Client: My target is a DUF4258 domain-containing protein from Alphaproteobacteria, possibly just one domain of it: MHLTRHAEHRSIKRNIPMHVMDAIYEFGSPHPSRGLLSLTLDRKAIDLAAEDKVRRRHELCRYSGTYLIVDNEEQIVTVARRTRRFRH

The starting nanobody is: QVKLEESGGGSVQAGGSLRLSCAASGHTDDIRVRGWFRQVPGKEREGVARIRVRSGSAWYADSVRDRFTISQDNAKNTVYLQMNSLKLEDTAIYYCTLVRLLDGNPLHTENVWGQGTQVTVSS

The two are predicted to dock like this:
């Protein structure tokens, strides 16, 4: 509960809609992150979540690079938003 | 509200296989993740495998990767764990789990646990 309230606060602060959070939770690309799991709204995740609907794809693309951190019981610990891709 | 019923546990010799099943009944709306944990008495329980219901994306603990396979039949509200090449250290109580959203909100979840099924691997 405390961790869920922390993630909820960060979601509000970053203006991330609940439907985007749900899409990342369901379809986010998994990556290990400091002993937990990162779920990222990358191109693959957007393709899966959009289900070939142009408007839904367009909406999700606005949040490309947003990610969730979940713990071992799949509770959201953190949400963060990237507005620009890291280039290197 | 949500009831999980595990089956398929038992005893097997090392190198053998078992298939665990877990059927969900009752209030099964908004399920997002299904999975398995295990616990050896006197130790902390550990995650074994999880599957995301809609994407089919699976996660495995390193200790079971390439030996265990999680799968699901969403029409039957059932998750499976195929356990191959079993080792003595796989002996544990295996718990079926699921995560469902409350009010469609991924920040408000309910984790549901089965009663567990014993898996015993002998030499």
């Amino acid at each position: 509960m405390h961790l869920t309230r922390h993630a909820e606060h960060r979601s509000i602060k970053r203006n991330i809609p609940m439907h985007v959070m749900d899409a990342i939770y369901e379809f986010g690309s998994p990556h290990p992150s400091r002993g937990l799991l990162s779920l990222t709204l990358d191109r693959k995740a957007i393709d899966l979540a959009a289900e070939d609907k142009v408007r839904r794809r367009h909406e999700l693309c606005r949040y490309s690079g947003t990610y969730l951190i979940v713990d071992n019981e799949e509770q959201i610990v953190t949400v963060a938003r990237r507005t620009r891709r890291f280039r290197h | 509200q949500v009831k999980l019923e595990e089956s398929g546990g038992g005893s097997v010799q090392a190198g053998g296989s078992l298939r665990l099943s877990c059927a969900a009944s009752g209030h099964t709306d908004d399920i997002r993740v299904r999975g398995w944990f295990r616990q050896v008495p006197g130790k902390e329980r550990e995650g074994v495998a999880r599957i995301r219901v809609r994407s089919g994306s699976a996660w495995y603990a390193d200790s079971v990767r390439d030996r265990f396979t999680i799968s699901q039949d969403n029409a039957k509200n059932t998750v499976y764990l195929q356990m191959n090449s079993l080792k003595l250290e796989d002996t544990a109580i295996y718990y079926c789990t699921l995560v469902r959203l409350l009010d469609g909100n991924p920040l408000h979840t309910e984790n549901v646990w089965g009663q567990g099924t014993q898996v015993t691997v002998s030499s």

How does it sit?

Consultant: Structures and outcomes here are all computed predictions of the interface, with no experiment behind them. Numbering runs sequentially along each chain, without an antibody scheme.

The binder's CDR3 lays Pro106 and Leu107 against the target's helices around Met18 and Met21, while its Thr109 and Asn111 hydrogen-bond to target Gln75. Arginines from the binder face acidic patches: Arg32 pairs with target Asp22 and Glu26, Arg54 with Glu26 and Glu51, Arg50 and Arg52 with Glu74, and framework Arg45 with Glu73.

Client: What does p.Leu107Phe do to the binder?

Consultant: It is predicted to be advantageous and becomes the baseline. In CDR3, leucine packs against target Ala7, Glu8, Met18, Met21 and Ile76. Phenylalanine keeps those and also reaches Thr4, Ser11 and Val79, so the larger ring probably fills this partly hydrophobic pocket better. The gain comes despite binder Arg54 losing its salt bridge to target Glu51.

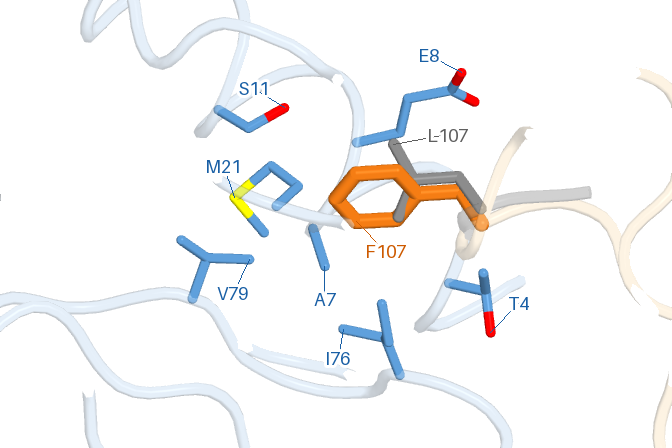
The p.Leu107Phe swap, with the old side chain gray, the new one orange, and target residues including Thr4, Ser11, Met21 and Val79 blue. Dashes in these pictures mark polar contacts in a single prediction; the text goes by what most predictions agree on, which may be fewer bonds.

Client: And p.Ser57Ile + p.Leu101Phe?

Consultant: The pair is predicted to be tolerated, and the baseline stays. In CDR2, Ile57 lies against target Phe27, where serine only grazes Pro30. In CDR3, either residue at 101 rests on target Tyr25. Contacts elsewhere come and go, and the added hydrophobic bulk brings no net benefit.

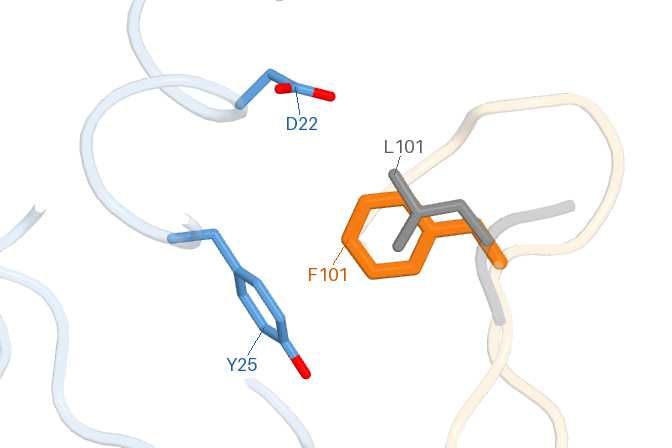
The p.Leu101Phe swap beside target Asp22 and Tyr25.

Client: What about p.Val33Glu + p.His108Tyr?

Consultant: That is a large predicted loss, with no reliable placement of the binder. In the baseline, CDR1's Val33 touches target Glu74, and CDR3's His108 hydrogen-bonds to target Glu8. A glutamate beside Glu74 could be repelled, and tyrosine may not reproduce the histidine's bond, but the two effects cannot be separated.

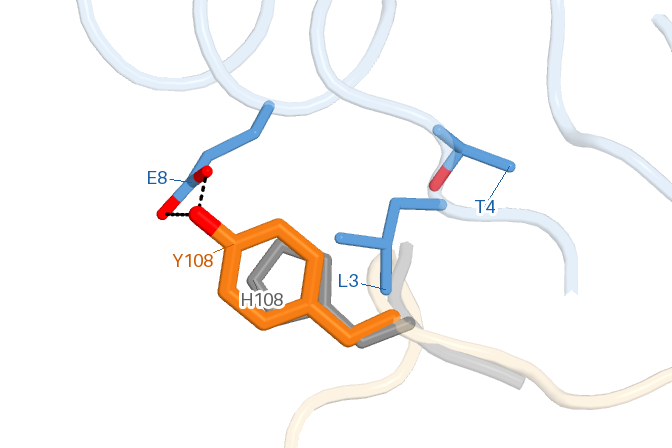
The p.His108Tyr swap near target Leu3, Thr4 and Glu8.

Client: How does p.Arg52Leu + p.Thr109Tyr fare?

Consultant: It is a far poorer predicted binder, and its position is uncertain. CDR2's Arg52 normally bonds to the target's Tyr25 backbone, touches Leu39 and pairs with Glu74. Leucine can make neither polar link. Tyrosine also replaces the small CDR3 threonine bonded to target Gln75, so either swap could be responsible.

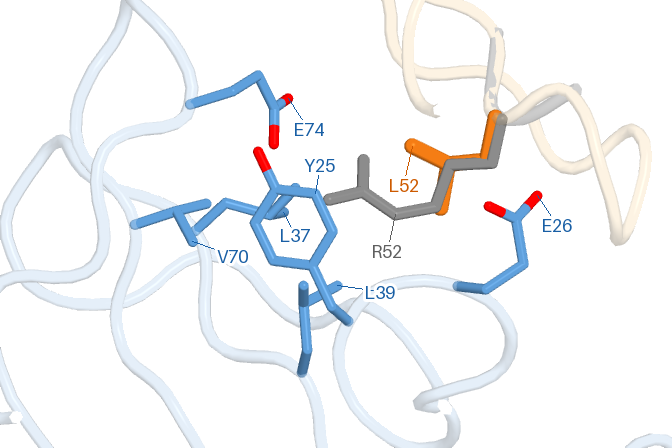
The p.Arg52Leu swap, overlaid on the earlier design's pose, with target Tyr25, Leu39 and Glu74.

Client: Suppose the variant is p.Val33Ile + p.Phe107Leu.

Consultant: The modelled interface deteriorates. Ile33 keeps target Glu74 and adds Tyr25, but Leu107 gives up target Thr4, Ser11, Met18 and Val79. Given the earlier comparison at 107 alone, losing the ring is the likelier cause.

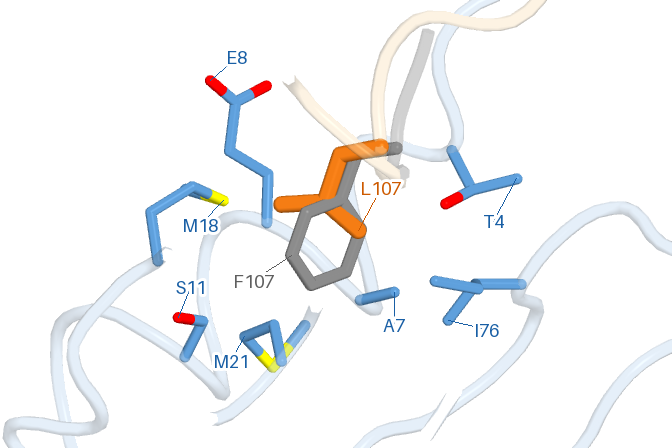
The p.Phe107Leu swap among target Thr4, Ser11, Met18 and Met21.

Client: What happens with p.Thr109Ile?

Consultant: The prediction is essentially unchanged, so threonine stays. Its hydrogen bond to target Gln75 gives way to isoleucine packing against Glu74 and Gln75, and binder Asn111 loses its own bond to Gln75. Packing apparently compensates for those bonds.

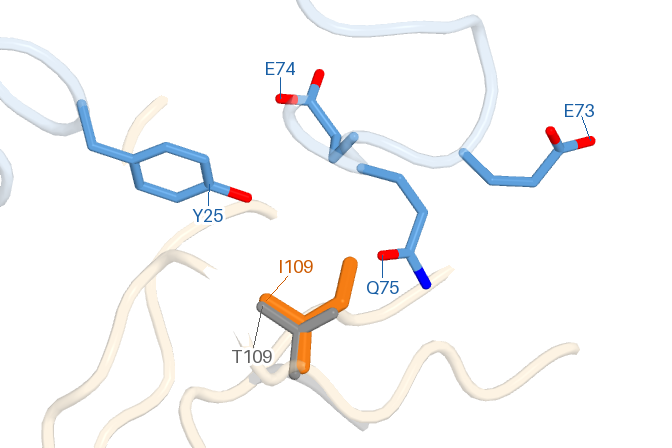
The p.Thr109Ile swap beside target Glu74 and Gln75.

Client: And p.Arg50Trp + p.Asn105Gly?

Consultant: These are predicted to be very damaging, leaving no dependable model of the complex. In the baseline, CDR2's Arg50 pairs with target Glu74 and bonds to the Asn72 backbone, while CDR3's Asn105 bonds to target Glu8 and touches Met18. Tryptophan brings bulk without charge, and glycine removes a side chain altogether. Both could matter.

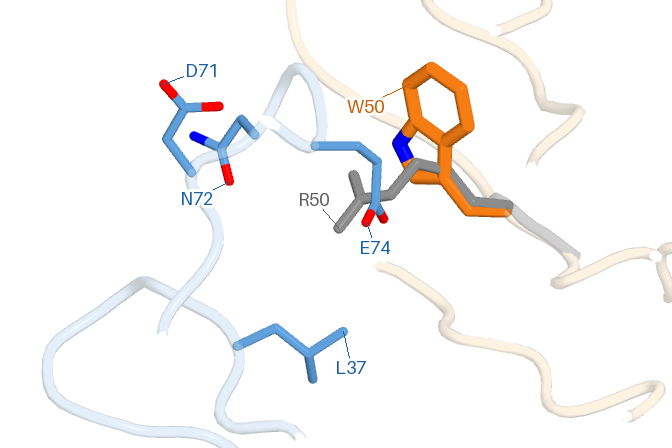
The p.Arg50Trp swap, superimposed on the earlier design's pose, near target Asn72 and Glu74.

Client: How about p.Arg32Gln + p.Thr109Tyr?

Consultant: The predicted loss is large, and the binder has no convincing pose. Glutamine cannot keep the salt bridges from CDR1's Arg32 to target Asp22 and Glu26. Tyr109 now features in two heavy losses, which suggests crowding near target Gln75, though it never appears alone.

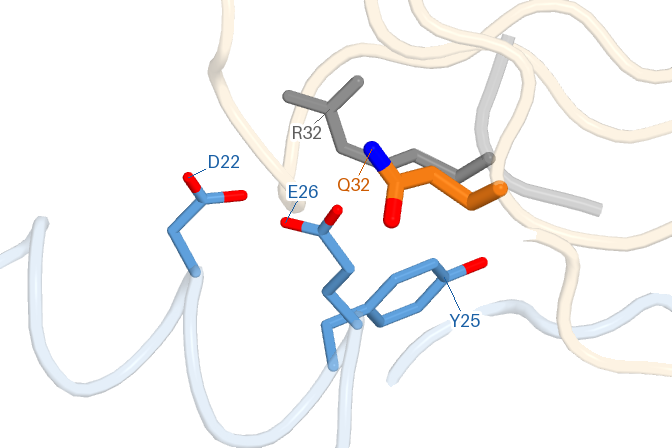
The p.Arg32Gln swap with target Asp22, Tyr25 and Glu26.

Client: What of p.Arg50Tyr + p.Asn105Tyr?

Consultant: The modelled interface deteriorates sharply, to the point where no contacts can be trusted. Rings replace the polar side chains serving target Glu74 and Glu8. They may fit poorly at these acidic sites, but the blame cannot be divided.

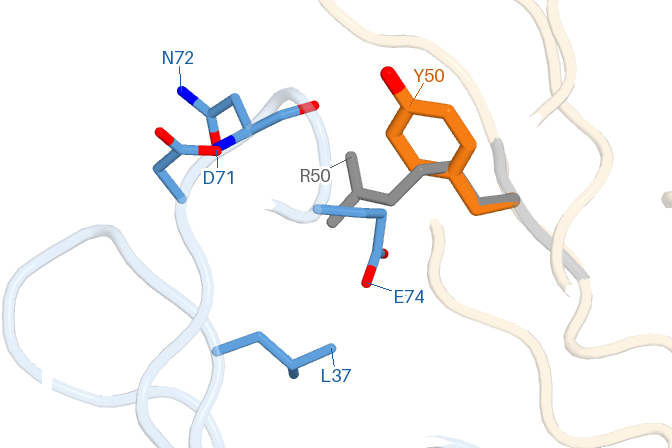
The p.Arg50Tyr swap, laid over the earlier design's pose, near target Asn72 and Glu74.

Client: And p.Arg50Ser by itself?

Consultant: It makes a much poorer predicted binder. Serine loses the links to target Asn72 and Glu74 and merely brushes Pro30. The whole binder shifts, and its Val33 and Arg52 also let go of Glu74. Position 50 therefore seems to help hold the binder on that loop.

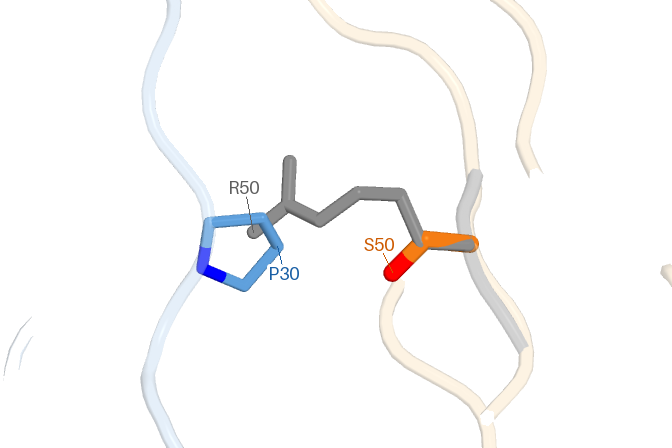
The p.Arg50Ser swap near target Pro30, with the old binder overlaid on the new pose.

Client: What does p.Arg50Asn give?

Consultant: It is predicted to be tolerated, without displacing the baseline. Asparagine replaces the salt bridge with a hydrogen bond to target Glu74, although the Asn72 bond and some packing elsewhere disappear. Set beside serine, this suggests that reaching Glu74 with a suitable donor matters more than charge.

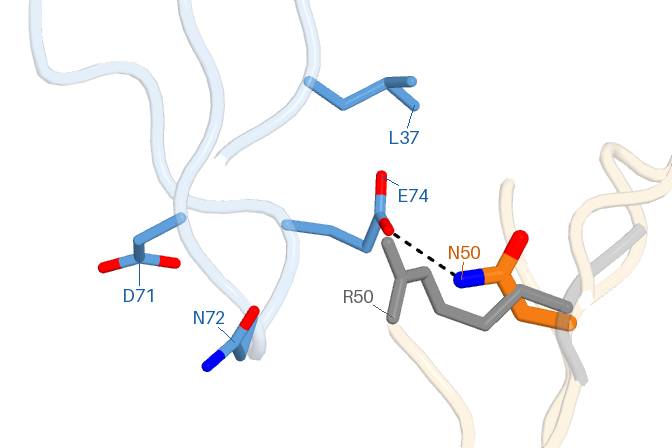
The p.Arg50Asn swap with target Asn72 and Glu74.

Client: How does p.Arg32Lys compare?

Consultant: There is no real predicted gain or loss, so arginine stays. Lysine, also long and positive, keeps the salt bridges to target Asp22 and Glu26 and the packing against Tyr25 and Glu26.

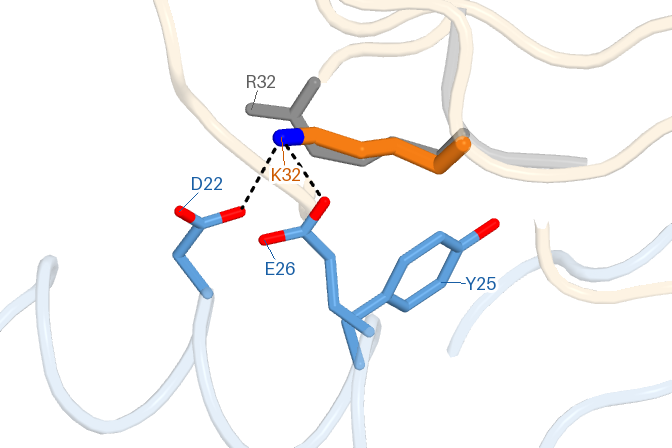
The p.Arg32Lys swap facing target Asp22, Tyr25 and Glu26.

Client: And p.Arg32Tyr?

Consultant: The modelled interface holds level, and the baseline stands. Tyrosine gives up the salt bridges but hydrogen-bonds to target Asp22 and lies against Asp22, Tyr25 and Glu26. Binder Arg54 regains target Glu51, while binder Ser55 loses a bond to the target's Glu26 backbone. Charge at 32 looks replaceable when bonding and packing remain.

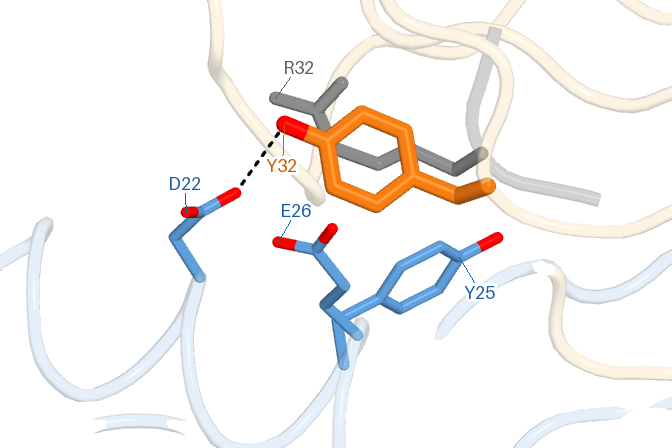
The p.Arg32Tyr swap against target Asp22, Tyr25 and Glu26.

Client: What about p.Pro106Asp?

Consultant: That swap is predicted to be severely damaging. In CDR3, proline nestles against target Met18, Met21, Tyr25 and Ile76. Aspartate loses all of this, making just a backbone hydrogen bond to target His9, and the binder's Leu101 and Asn105 lose packing too. A charge probably suits this hydrophobic patch badly, and the loop may miss proline's rigidity.

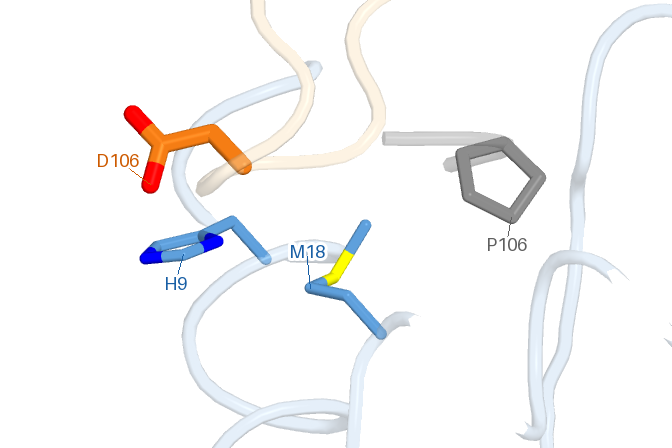
The p.Pro106Asp swap near target His9 and Met18, with the old binder placed on the new pose.

Client: How does p.Arg50Lys + p.Ser55Ala turn out?

Consultant: It is a predicted gain, and both swaps enter the baseline. Lys50 preserves the bond to the target's Asn72 backbone and the Glu74 salt bridge, with less packing. In CDR2, Ala55 drops serine's hydrogen bonds to target Glu26 but stays against Phe27, which may suit a methyl group. Binder Arg54 also recovers its bridge to target Glu51. Neither swap can take the credit alone.

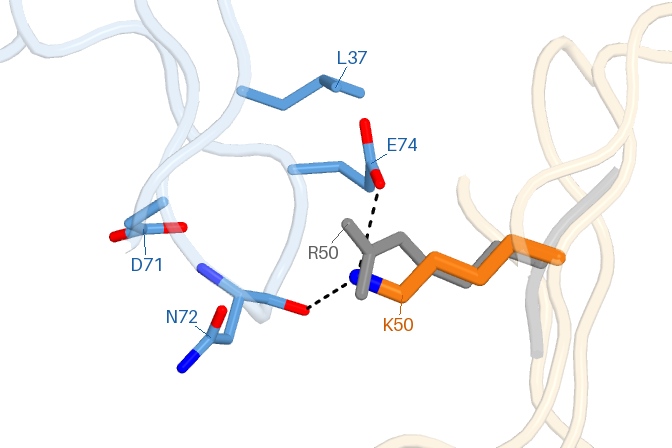
The p.Arg50Lys swap beside target Asn72 and Glu74.

Client: And p.Arg34Met + p.Lys50Arg?

Consultant: The modelled interface improves, making this the baseline, with Ala55 retained. Arg50 keeps the salt bridge to target Glu74 and packs against it, though without lysine's bond to Asn72. Binder Ser57 now rests on target Pro30. Neither residue at CDR1 position 34 touches the target consistently, so any effect there is presumably indirect. The contacts do not settle which swap helps.

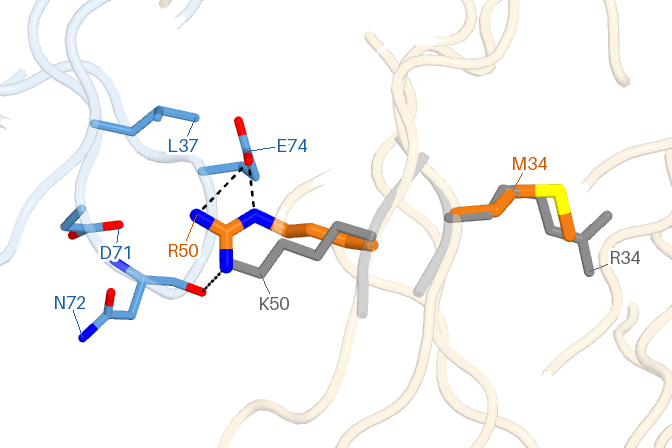
The p.Arg34Met + p.Lys50Arg swaps, with target Asp71, Asn72 and Glu74.

Client: What does p.Ala55Thr do?

Consultant: It yields a poorer predicted binder. Threonine still meets target Phe27, but binder Ser57 comes off target Pro30. The branched side chain may nudge CDR2 away where alanine lets it sit close.

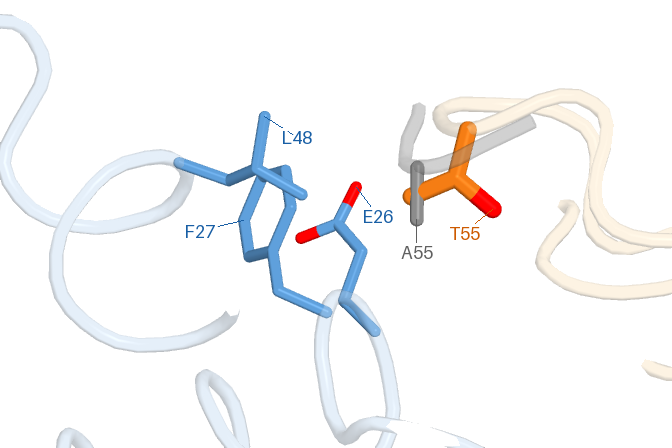
The p.Ala55Thr swap near target Glu26, Phe27 and Leu48.

Client: What about p.Arg32Gly + p.Asn111Tyr?

Consultant: Together they are predicted to be damaging. Gly32 loses both salt bridges and scarcely reaches target Glu26. In CDR3, Tyr111 leans on target Glu73 in place of asparagine's hydrogen bonds to the Glu73 backbone and Gln75. Polar links vanish at both sites, so either swap may contribute.

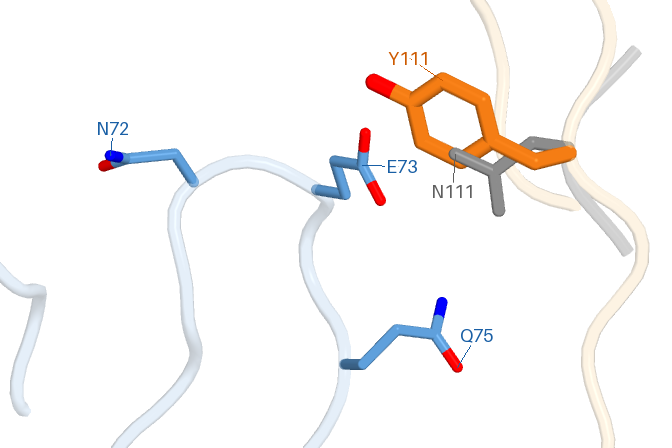
The p.Asn111Tyr swap beside target Asn72, Glu73 and Gln75.

Client: And p.Phe107Lys?

Consultant: The result is a predicted loss. Of the ring's partners on the target, lysine keeps only Met21. The binder's Asn105 and His108 also lose their bonds to target Glu8, and its Pro106 leaves target Met18. A flexible, charged side chain seems unable to fill the pocket or steady the loop.

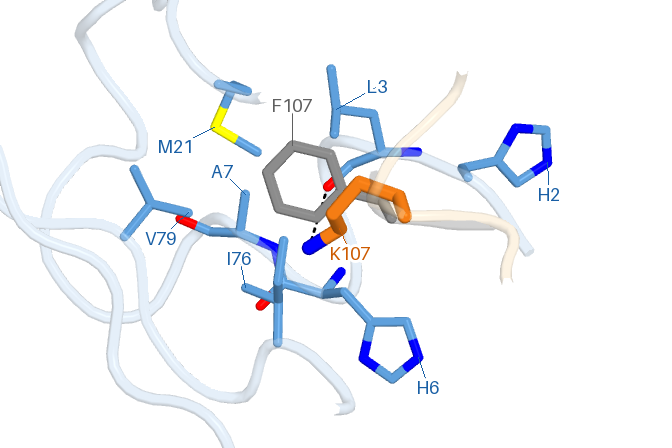
The p.Phe107Lys swap with target Ala7, Met21, Ile76 and Val79.

Client: Where does that leave the design?

Consultant: The best overall carries p.Arg34Met + p.Ser55Ala + p.Leu107Phe, with arginine back at 50. It is a far better predicted binder than the start, and its interface is modelled with confidence: QVKLEESGGGSVQAGGSLRLSCAASGHTDDIRVMGWFRQVPGKEREGVARIRVRAGSAWYADSVRDRFTISQDNAKNTVYLQMNSLKLEDTAIYYCTLVRLLDGNPFHTENVWGQGTQVTVSS

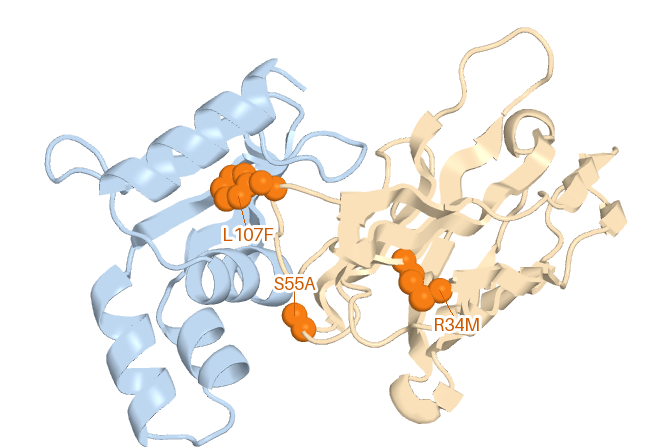
The final complex, with the target pale blue, the binder pale orange and side chains that differ from the start as orange spheres.

Client: So what does this target want from a binder?

Consultant: The predictions favor a hydrophobic CDR3 anchor, with Phe107 filling the pocket around target Met18, Met21, Ile76 and Val79, and Pro106 beside it. At binder position 50 they favor a donor that engages target Glu74: arginine, lysine or asparagine. Position 32 accepts arginine, lysine or tyrosine against target Asp22, Tyr25 and Glu26, while small alanine suits position 55 against target Phe27.

The favored design also keeps Arg52 and Arg54 facing the target's acids, Asn105 and His108 on target Glu8, and Asn111 on target Gln75, although none is varied alone. Its Met34 has no clear interface role.

The predictions argue against aspartate at binder position 106, lysine at 107, serine at 50 and threonine at 55. Rings at 50, tyrosine at 109 and glutamate at 33 also look risky, though that evidence comes only from paired swaps.